Q: The target is a CENP-V/GFA domain-containing protein from Alphaproteobacteria.

Target sequence: MLEGGCHCGAVRYEVTGDPNHVSVCHCTDCRRCGGATSVAWAGFPIENLSLSGDTAVYCSTPGVERRFCLICGTGLFYTSVEAPEQVDIQIATLDEPDELAPTKHVQLADAVGWEANLHELPRYQRFPEND

Starting nanobody, numbered sequentially along the chain: QVQLVESGGGLVQPGGSLRLSCAASGRSVGKYWLNWVRQPPGKGLEWVSGIERYGIYTTYADSVEGRFTIIRDNDKKMVYLQMTSLKTEDTAVYYCARTGLGPNKFKYEGQGTQVTVSS

Backbone model:
């Protein structure tokens, strides 16, 4: 059983069982709706999700619903009519996101080009020192 | 599992002050937006104040804004409601609550604490 929620704590969730997939999505819709260059998702049977608190809904494309906290804006869930039995959970919103490591990238055709080279940038454990 | 237990209520004169305490326990209690709600005599539950998980944002009902202050101490697992300039209409049982599922806006576990404002 895994727990997670939004930044402000108004929405909390629990999810049980094993995920159907654990993937990083690079599609344009995920990038814009998440405000990020990619989004890590874990898909679960929708009946395995238990939710406390209210979410707002954005229909980003026909048949897709994206749920987020209406107070702090944290994106949480994705559902589609093409897979009505499944809910995708943003892994970054888990209390312990390291428990669900992605196993694949999807939609790399839409990826921001320089994202493939992020591992080549200088790396700091915190902000680099000034002076 | 989250448990919330209220204390600090009492009888006070109009214009007086009280500080309510909420002892929070449970594995994930520090990750919840927490609220004070109250039930006046013969009336339904009304929301009073809320505080986000890090204590940065606070919200207040119009009727208490400027008079009540919600405070959160995650290290001690405590939420407080500092009440000043109390009025007779503040008389109620006060509950510490988290967000409930579905149409129930608030979930609370304690018996509440009675605040009575009377001359």
């Amino acid at each position: 059983m895994l727990e997670g929620g939004c930044h402000c704590g108004a929405v909390r969730y629990e999810v049980t069982g094993d995920p159907n997939h654990v993937s990083v999505c690079h599609c344009t819709d995920c990038r814009r709706c998440g405000g990020a260059t990619s989004v890590a998702w874990a898909g679960f049977p929708i009946e395995n999700l238990s939710l406390s608190g209210d979410t707002a809904v954005y229909c980003s494309t026909p048949g897709v619903e994206r749920r987020f906290c209406l107070i702090c804006g944290t994106g949480l869930f994705y559902t589609s009519v093409e897979a009505p039995e499944q809910v995708d959970i943003q892994i970054a919103t888990l209390d312990e996101p390291d428990e669900l490591a992605p196993t694949k990238h999807v939609q790399l055709a839409d990826a921001v080009g320089w994202e493939a080279n992020l591992h080549e940038l200088p790396r700091y454990q915190r902000f680099p020192e000034n002076d | 599992q989250v448990q919330l237990v209220e204390s600090g209520g009492g009888l006070v004169q109009p214009g007086g002050s009280l500080r309510l305490s909420c002892a929070a326990s449970g594995r994930s209690v520090g990750k919840y937006w927490l609220n004070w709600v109250r039930q006046p005599p013969g009336k339904g539950l009304e929301w009073v104040s809320g505080i986000e998980r890090y204590g940065i944002y606070t919200t207040y009902a119009d009727s208490v804004e400027g008079r009540f202050t919600i405070i959160r101490d995650n290290d001690k697992k405590m939420v407080y409601l500092q009440m000043t300039s109390l009025k007779t209409e503040d008389t109620a049982v006060y509950y510490c609550a988290r967000t409930g599922l579905g149409p129930n806006k608030f979930k609370y576990e304690g018996q509440g604490t009675q605040v009575t404002v009377s001359s």

A: Every structure and effect described here comes from computer prediction of the complex, not from measurement.

Q: What does K31Y+R53Q do to the starting nanobody?

A: Computed binding goes down. In the starting design, binder K31 lies against target R12 and forms a salt bridge with target D95. Binder R53 touches target H7 and C8 and shares a backbone hydrogen bond with C8, though its positive charge is near target R12. The variant cannot be placed reliably, so its contacts are unknown. Losing the salt bridge may outweigh any relief from repulsion, but this design does not separate the substitutions.

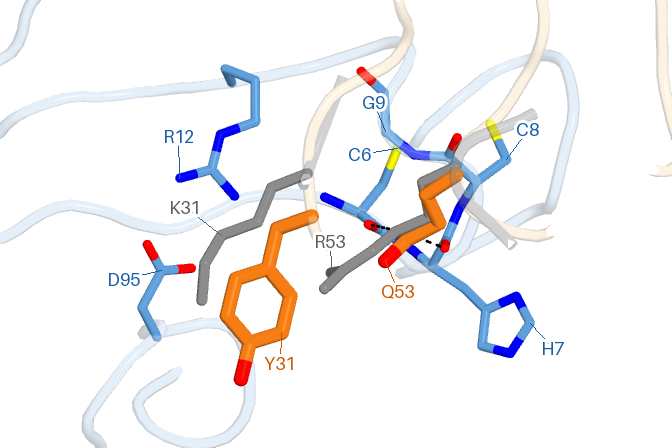
K31Y+R53Q is shown with old side chains in gray, new ones in orange, and target C6, H7, C8, G9, R12 and D95 in blue. Only one of the repeated predictions is pictured each time, with dashes for its possible hydrogen bonds; the text goes by what most predictions agree on, which may be fewer bonds.

Q: How about K31S+Y54H?

A: The pair is computed to be unfavorable relative to the start. Serine cannot form the salt bridge to target D95, and histidine offers a smaller ring where binder Y54 rests on target H7. Either could matter, and the predicted arrangement is too uncertain to say more.

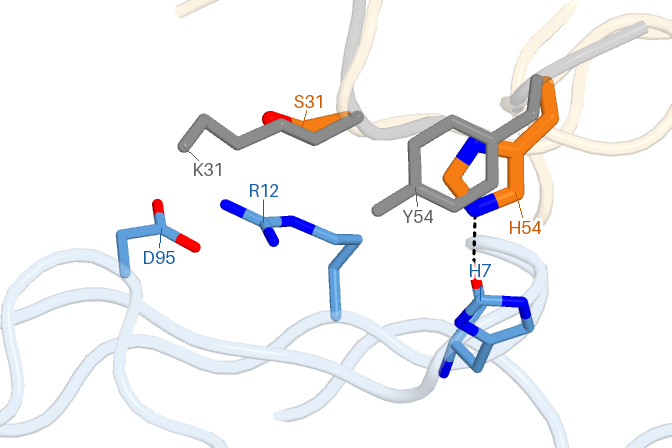
Binder K31S+Y54H appears with target H7, R12 and D95.

Q: And L101Y?

A: Computed binding is about the same, so the start remains the best design so far. Binder L101 contacts the target's strand residues L51 and S52. Tyrosine keeps only L51, while the backbone of binder G102 gains a hydrogen bond to target D54. The loss and gain may roughly cancel.

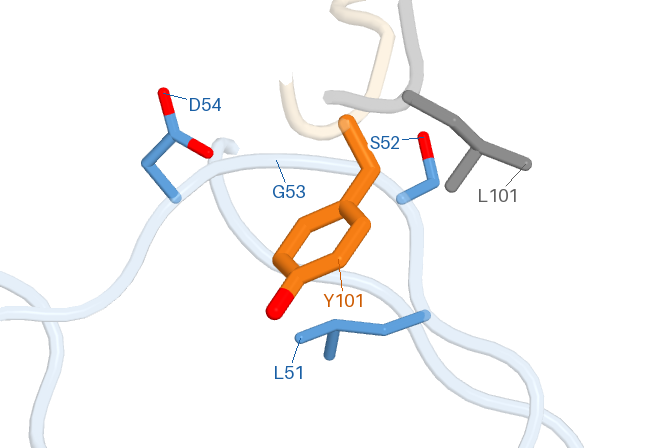
L101Y is drawn beside target L51, S52, G53 and D54.

Q: What happens with K31G alone?

A: It lowers computed binding. Glycine has no side chain to lie along target R12 or pair with target D95, and no dependable placement of the binder emerges. This single substitution suggests that the lysine matters in itself, although added backbone flexibility could contribute.

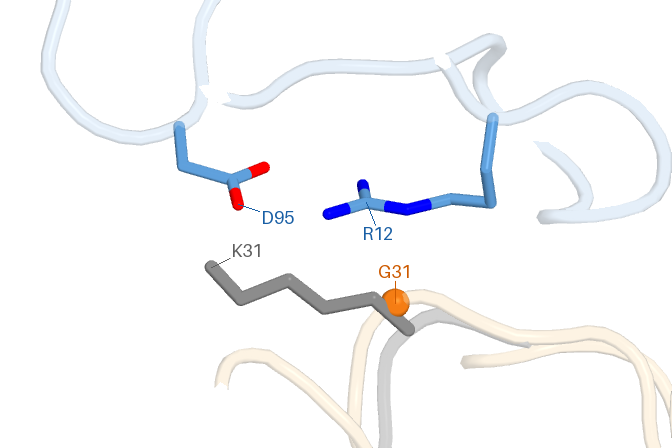
The close-up shows K31G with target R12 and D95.

Q: What about K31Y+W33F?

A: Computed binding falls, and the starting design stays. Binder W33 nestles against the target's loop residues C8, G9, A10 and I71, with a backbone hydrogen bond to G9. Phenylalanine might cover less of that patch, but the charge at binder position 31 is gone too. The new geometry is uncertain, and neither substitution can be singled out.

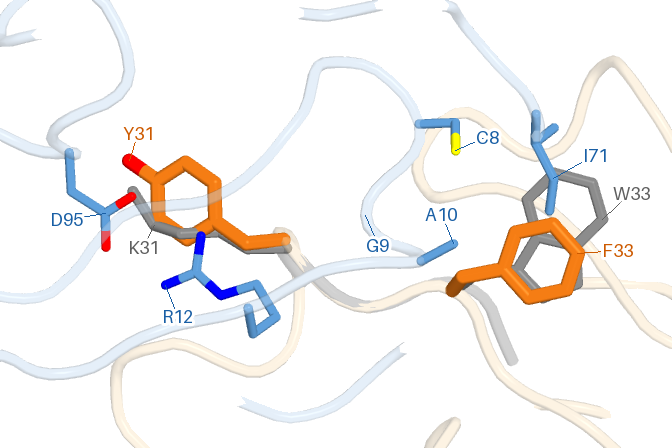
K31Y+W33F is shown with target C8, G9, A10, R12, I71 and D95.

Q: How does E52D fare?

A: Computed binding goes up, making this the best design so far. Binder residue 52 touches target C8 as either glutamate or aspartate. Aspartate keeps the negative charge on a chain one carbon shorter and may fit more comfortably, but the contacts do not explain the gain.

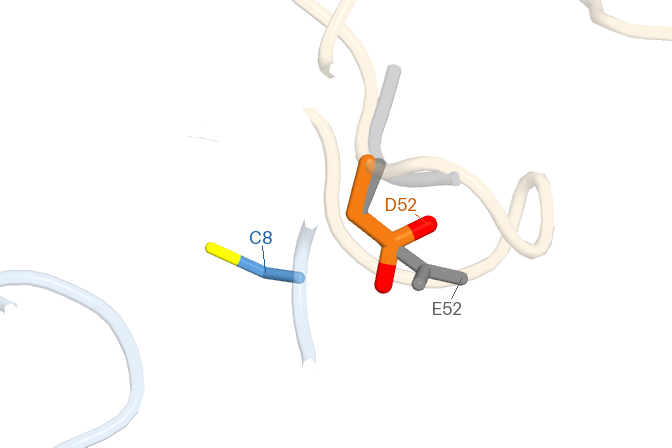
Binder E52D is drawn next to target C8.

Q: With E52D carried forward, what does G100S do?

A: It is computed to be unfavorable and is not kept. Both glycine and serine only graze target S52 and G53, so the contacts offer no explanation. The binder loop may need a backbone shape that glycine adopts more easily.

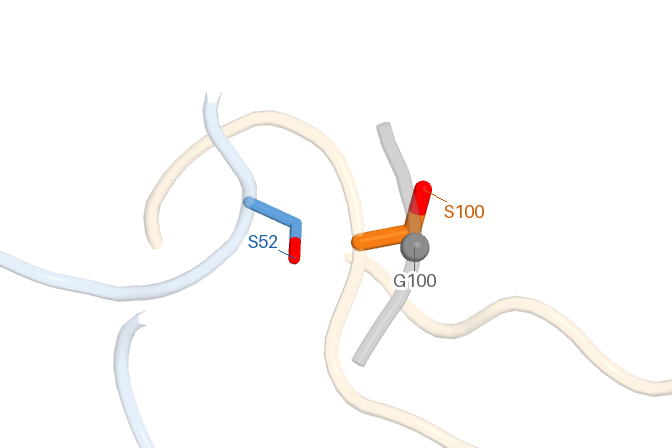
G100S appears alongside target S52.

Q: What comes of Y54W+L101V?

A: Together they raise computed binding, and both join E52D. Binder Y54 simply rests against target H7, whereas tryptophan keeps that contact and adds hydrogen bonding to the histidine, including its backbone. At binder position 101, leucine touches target S52 in the E52D design, while valine touches both S52 and G53. The broad indole ring, with its NH donor, plausibly suits the histidine, and compact valine may sit closer to the target backbone. Neither is tested alone, so the credit belongs to the pair.

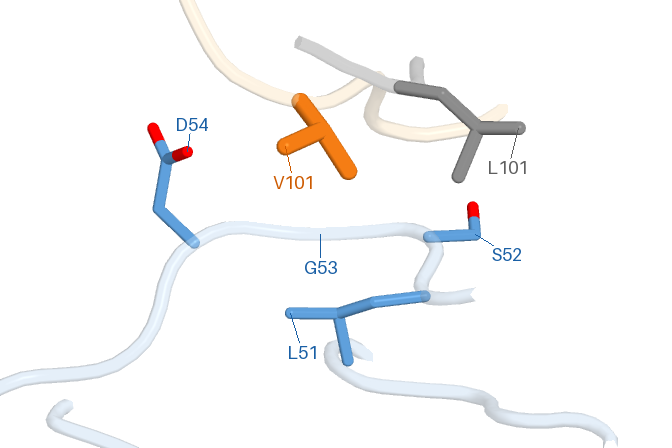
L101V is shown with target L51, S52, G53 and D54, with the old binder superimposed on the new pose.

Q: And T99N on that background?

A: This substitution is computed to be favorable and becomes part of the best design so far. Binder T99 uses its backbone to hydrogen bond with target S52 and G53, and also lies against G53. Asparagine keeps the S52 bond, gives up the G53 contacts and forms a hydrogen bond to the backbone of target A10. Its amide appears to let one residue link two separate stretches of the target.

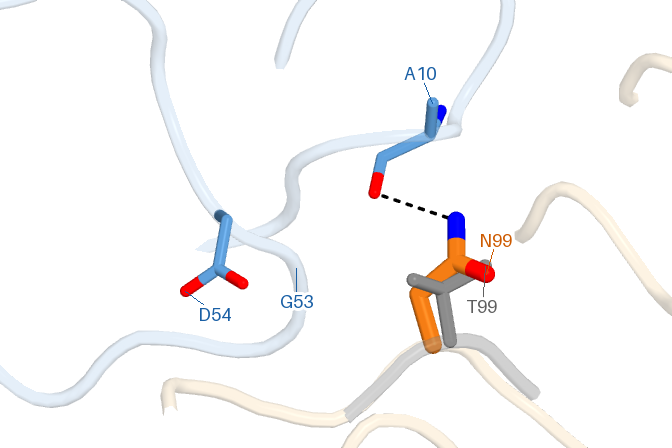
T99N is pictured with target A10, G53 and D54.

Q: What is the effect of W33I?

A: Computed binding drops sharply. Isoleucine preserves the backbone hydrogen bond to target G9 and still touches G9 and A10, but no longer reaches target C8 or I71. A close approach of like charges, binder K31 and target R12, also disappears without rescuing the design. A hydrophobic side chain alone seems insufficient here, probably because spanning the patch takes a wide, flat ring.

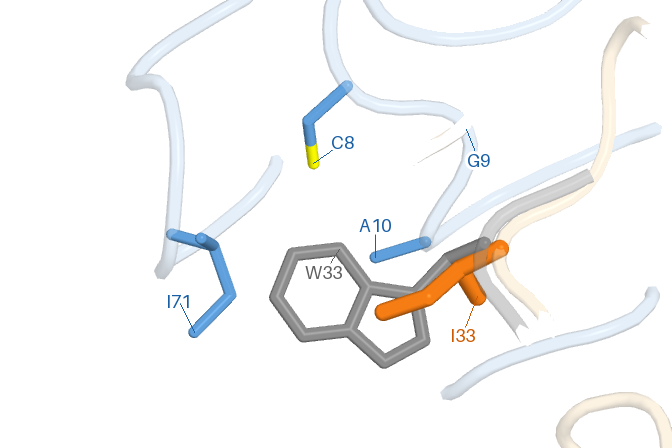
W33I is shown among target C8, G9, A10 and I71.

Q: How does W33T+G100R compare with the best design so far?

A: Its computed binding is lower. Threonine keeps the bond to target G9 and the contact with A10, and adds hydrogen bonds to the backbone of target C8 and A10. However, it loses tryptophan's packing against C8, G9 and I71. In the best design so far, binder G100 has a backbone hydrogen bond with target G53, while arginine merely brushes target G53 and D54. The new polar contacts apparently fail to cover these losses, though the cost of each substitution is unknown.

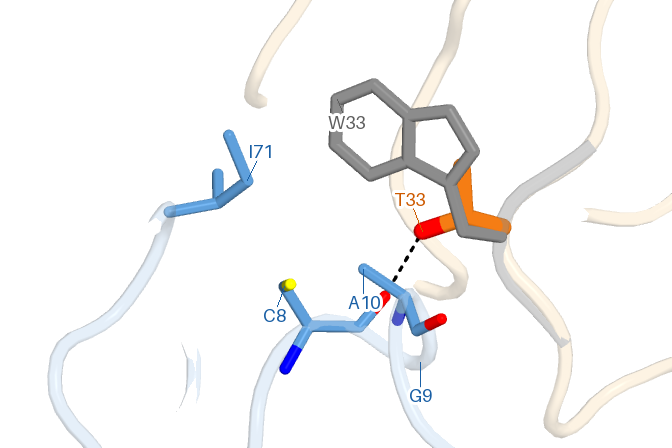
W33T is drawn with target C8, G9, A10 and I71.

Q: What about Y57I?

A: Computed binding is essentially unchanged, and tyrosine stays. Binder Y57 leans on target I71, whereas isoleucine finds no consistent partner. Elsewhere, binder R53 gains contact with target G9, and binder W54 loses a hydrogen bond to target H7. The tyrosine contact seems dispensable, or else is offset by the other shifts.

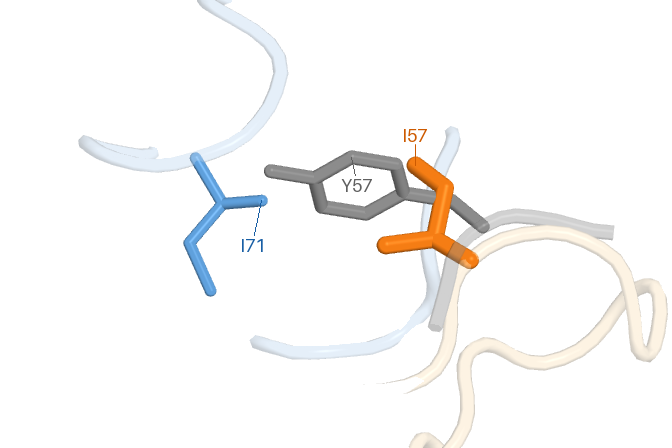
Y57I appears with target I71.

Q: What does N99V do?

A: It is computed to be strongly unfavorable. Valine touches target G53, but the hydrogen bonds to target A10 and S52 are gone, and binder V101 loses contact with target L51 and G53. A nonpolar side chain cannot replace the amide's bond, and the disturbance seems to spread along the binder loop.

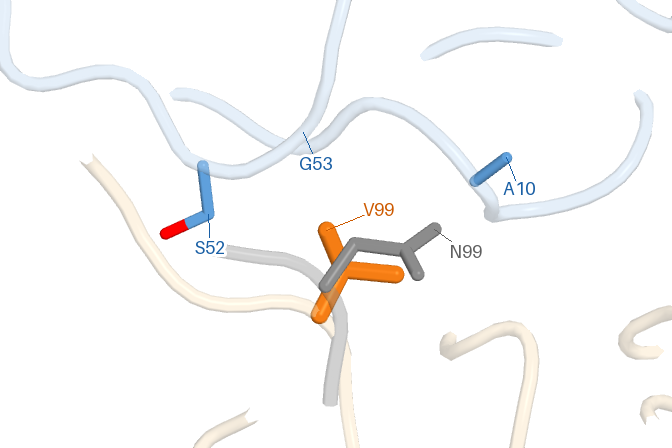
N99V is shown beside target A10, S52 and G53.

Q: And W33P?

A: Computed binding goes down steeply. The variant has no trustworthy modelled position, so the explanation rests on chemistry. Proline removes the indole that covers target C8, G9, A10 and I71. It also restricts the backbone and lacks an NH, which could disrupt the pairing with target G9.

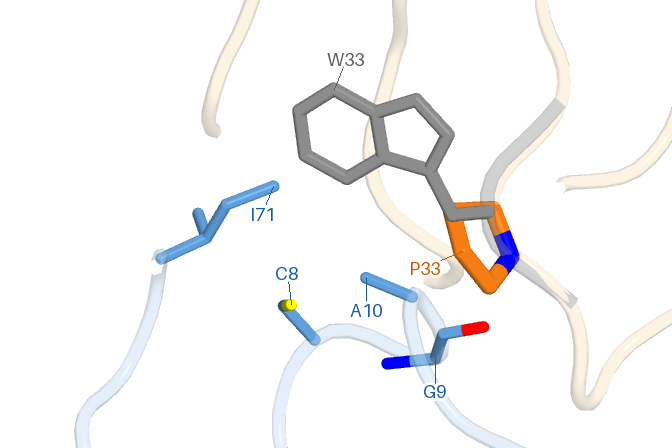
The W33P variant is overlaid on the earlier design's pose, with target C8, G9, A10 and I71.

Q: How does N99Q turn out?

A: Computed binding decreases, so asparagine stays. Glutamine touches target A10 but lacks the hydrogen bonds to A10 and target S52, and binder V101 loses contact with target G53. The amide is the same, so the extra carbon probably puts it in a less suitable position.

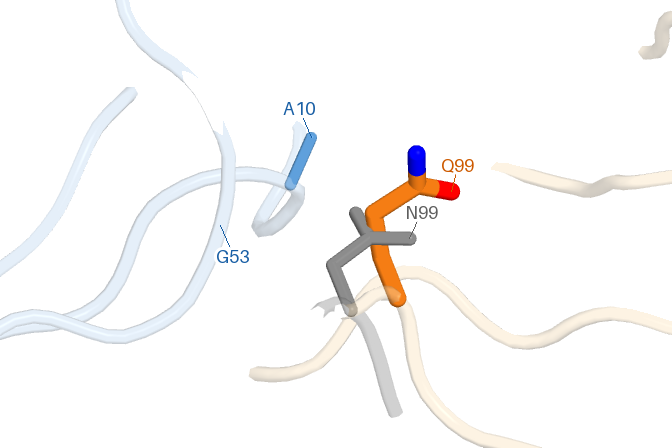
N99Q is pictured with target A10 and G53.

Q: Which design is best overall?

A: The nanobody carrying E52D+Y54W+T99N+L101V, which has far better computed binding than the start and a confidently predicted interface.

Its sequence: QVQLVESGGGLVQPGGSLRLSCAASGRSVGKYWLNWVRQPPGKGLEWVSGIDRWGIYTTYADSVEGRFTIIRDNDKKMVYLQMTSLKTEDTAVYYCARNGVGPNKFKYEGQGTQVTVSS

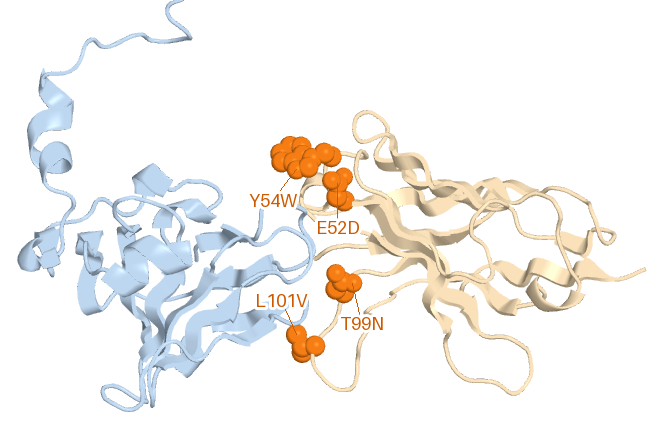
The whole final complex shows the target in pale blue and the binder in pale orange, with side chains that differ from the start as orange spheres.

Q: What does this target want from a binder?

A: The predictions favor large aromatic side chains against the target loop from H7 to A10. Binder W33 covers target C8, G9, A10 and I71, while binder W54, favored together with V101, hydrogen bonds to target H7. Next to target C8, binder R53 supplies backbone pairing, and binder position 52 does better with aspartate than glutamate.

They also favor a short amide at binder position 99, where asparagine links target A10 and S52, followed by glycine at 100. In the final model, binder V101 lies along target L51, S52 and G53, and the backbones of binder G100 and G102 bond to target G53 and D54, respectively.

Positive side chains meet the target's acidic ones. Binder K31 pairs with target D95 despite nearby target R12, which binder Y32 also touches. Binder R27 forms a salt bridge and S28 a hydrogen bond with target E3, though no design tests positions 27, 28 or 32.

Y57I and L101Y make little computed difference where tried. The changes to avoid, according to the predictions, are replacing binder K31, shrinking W33, adding a side chain at G100, and making N99 longer or nonpolar.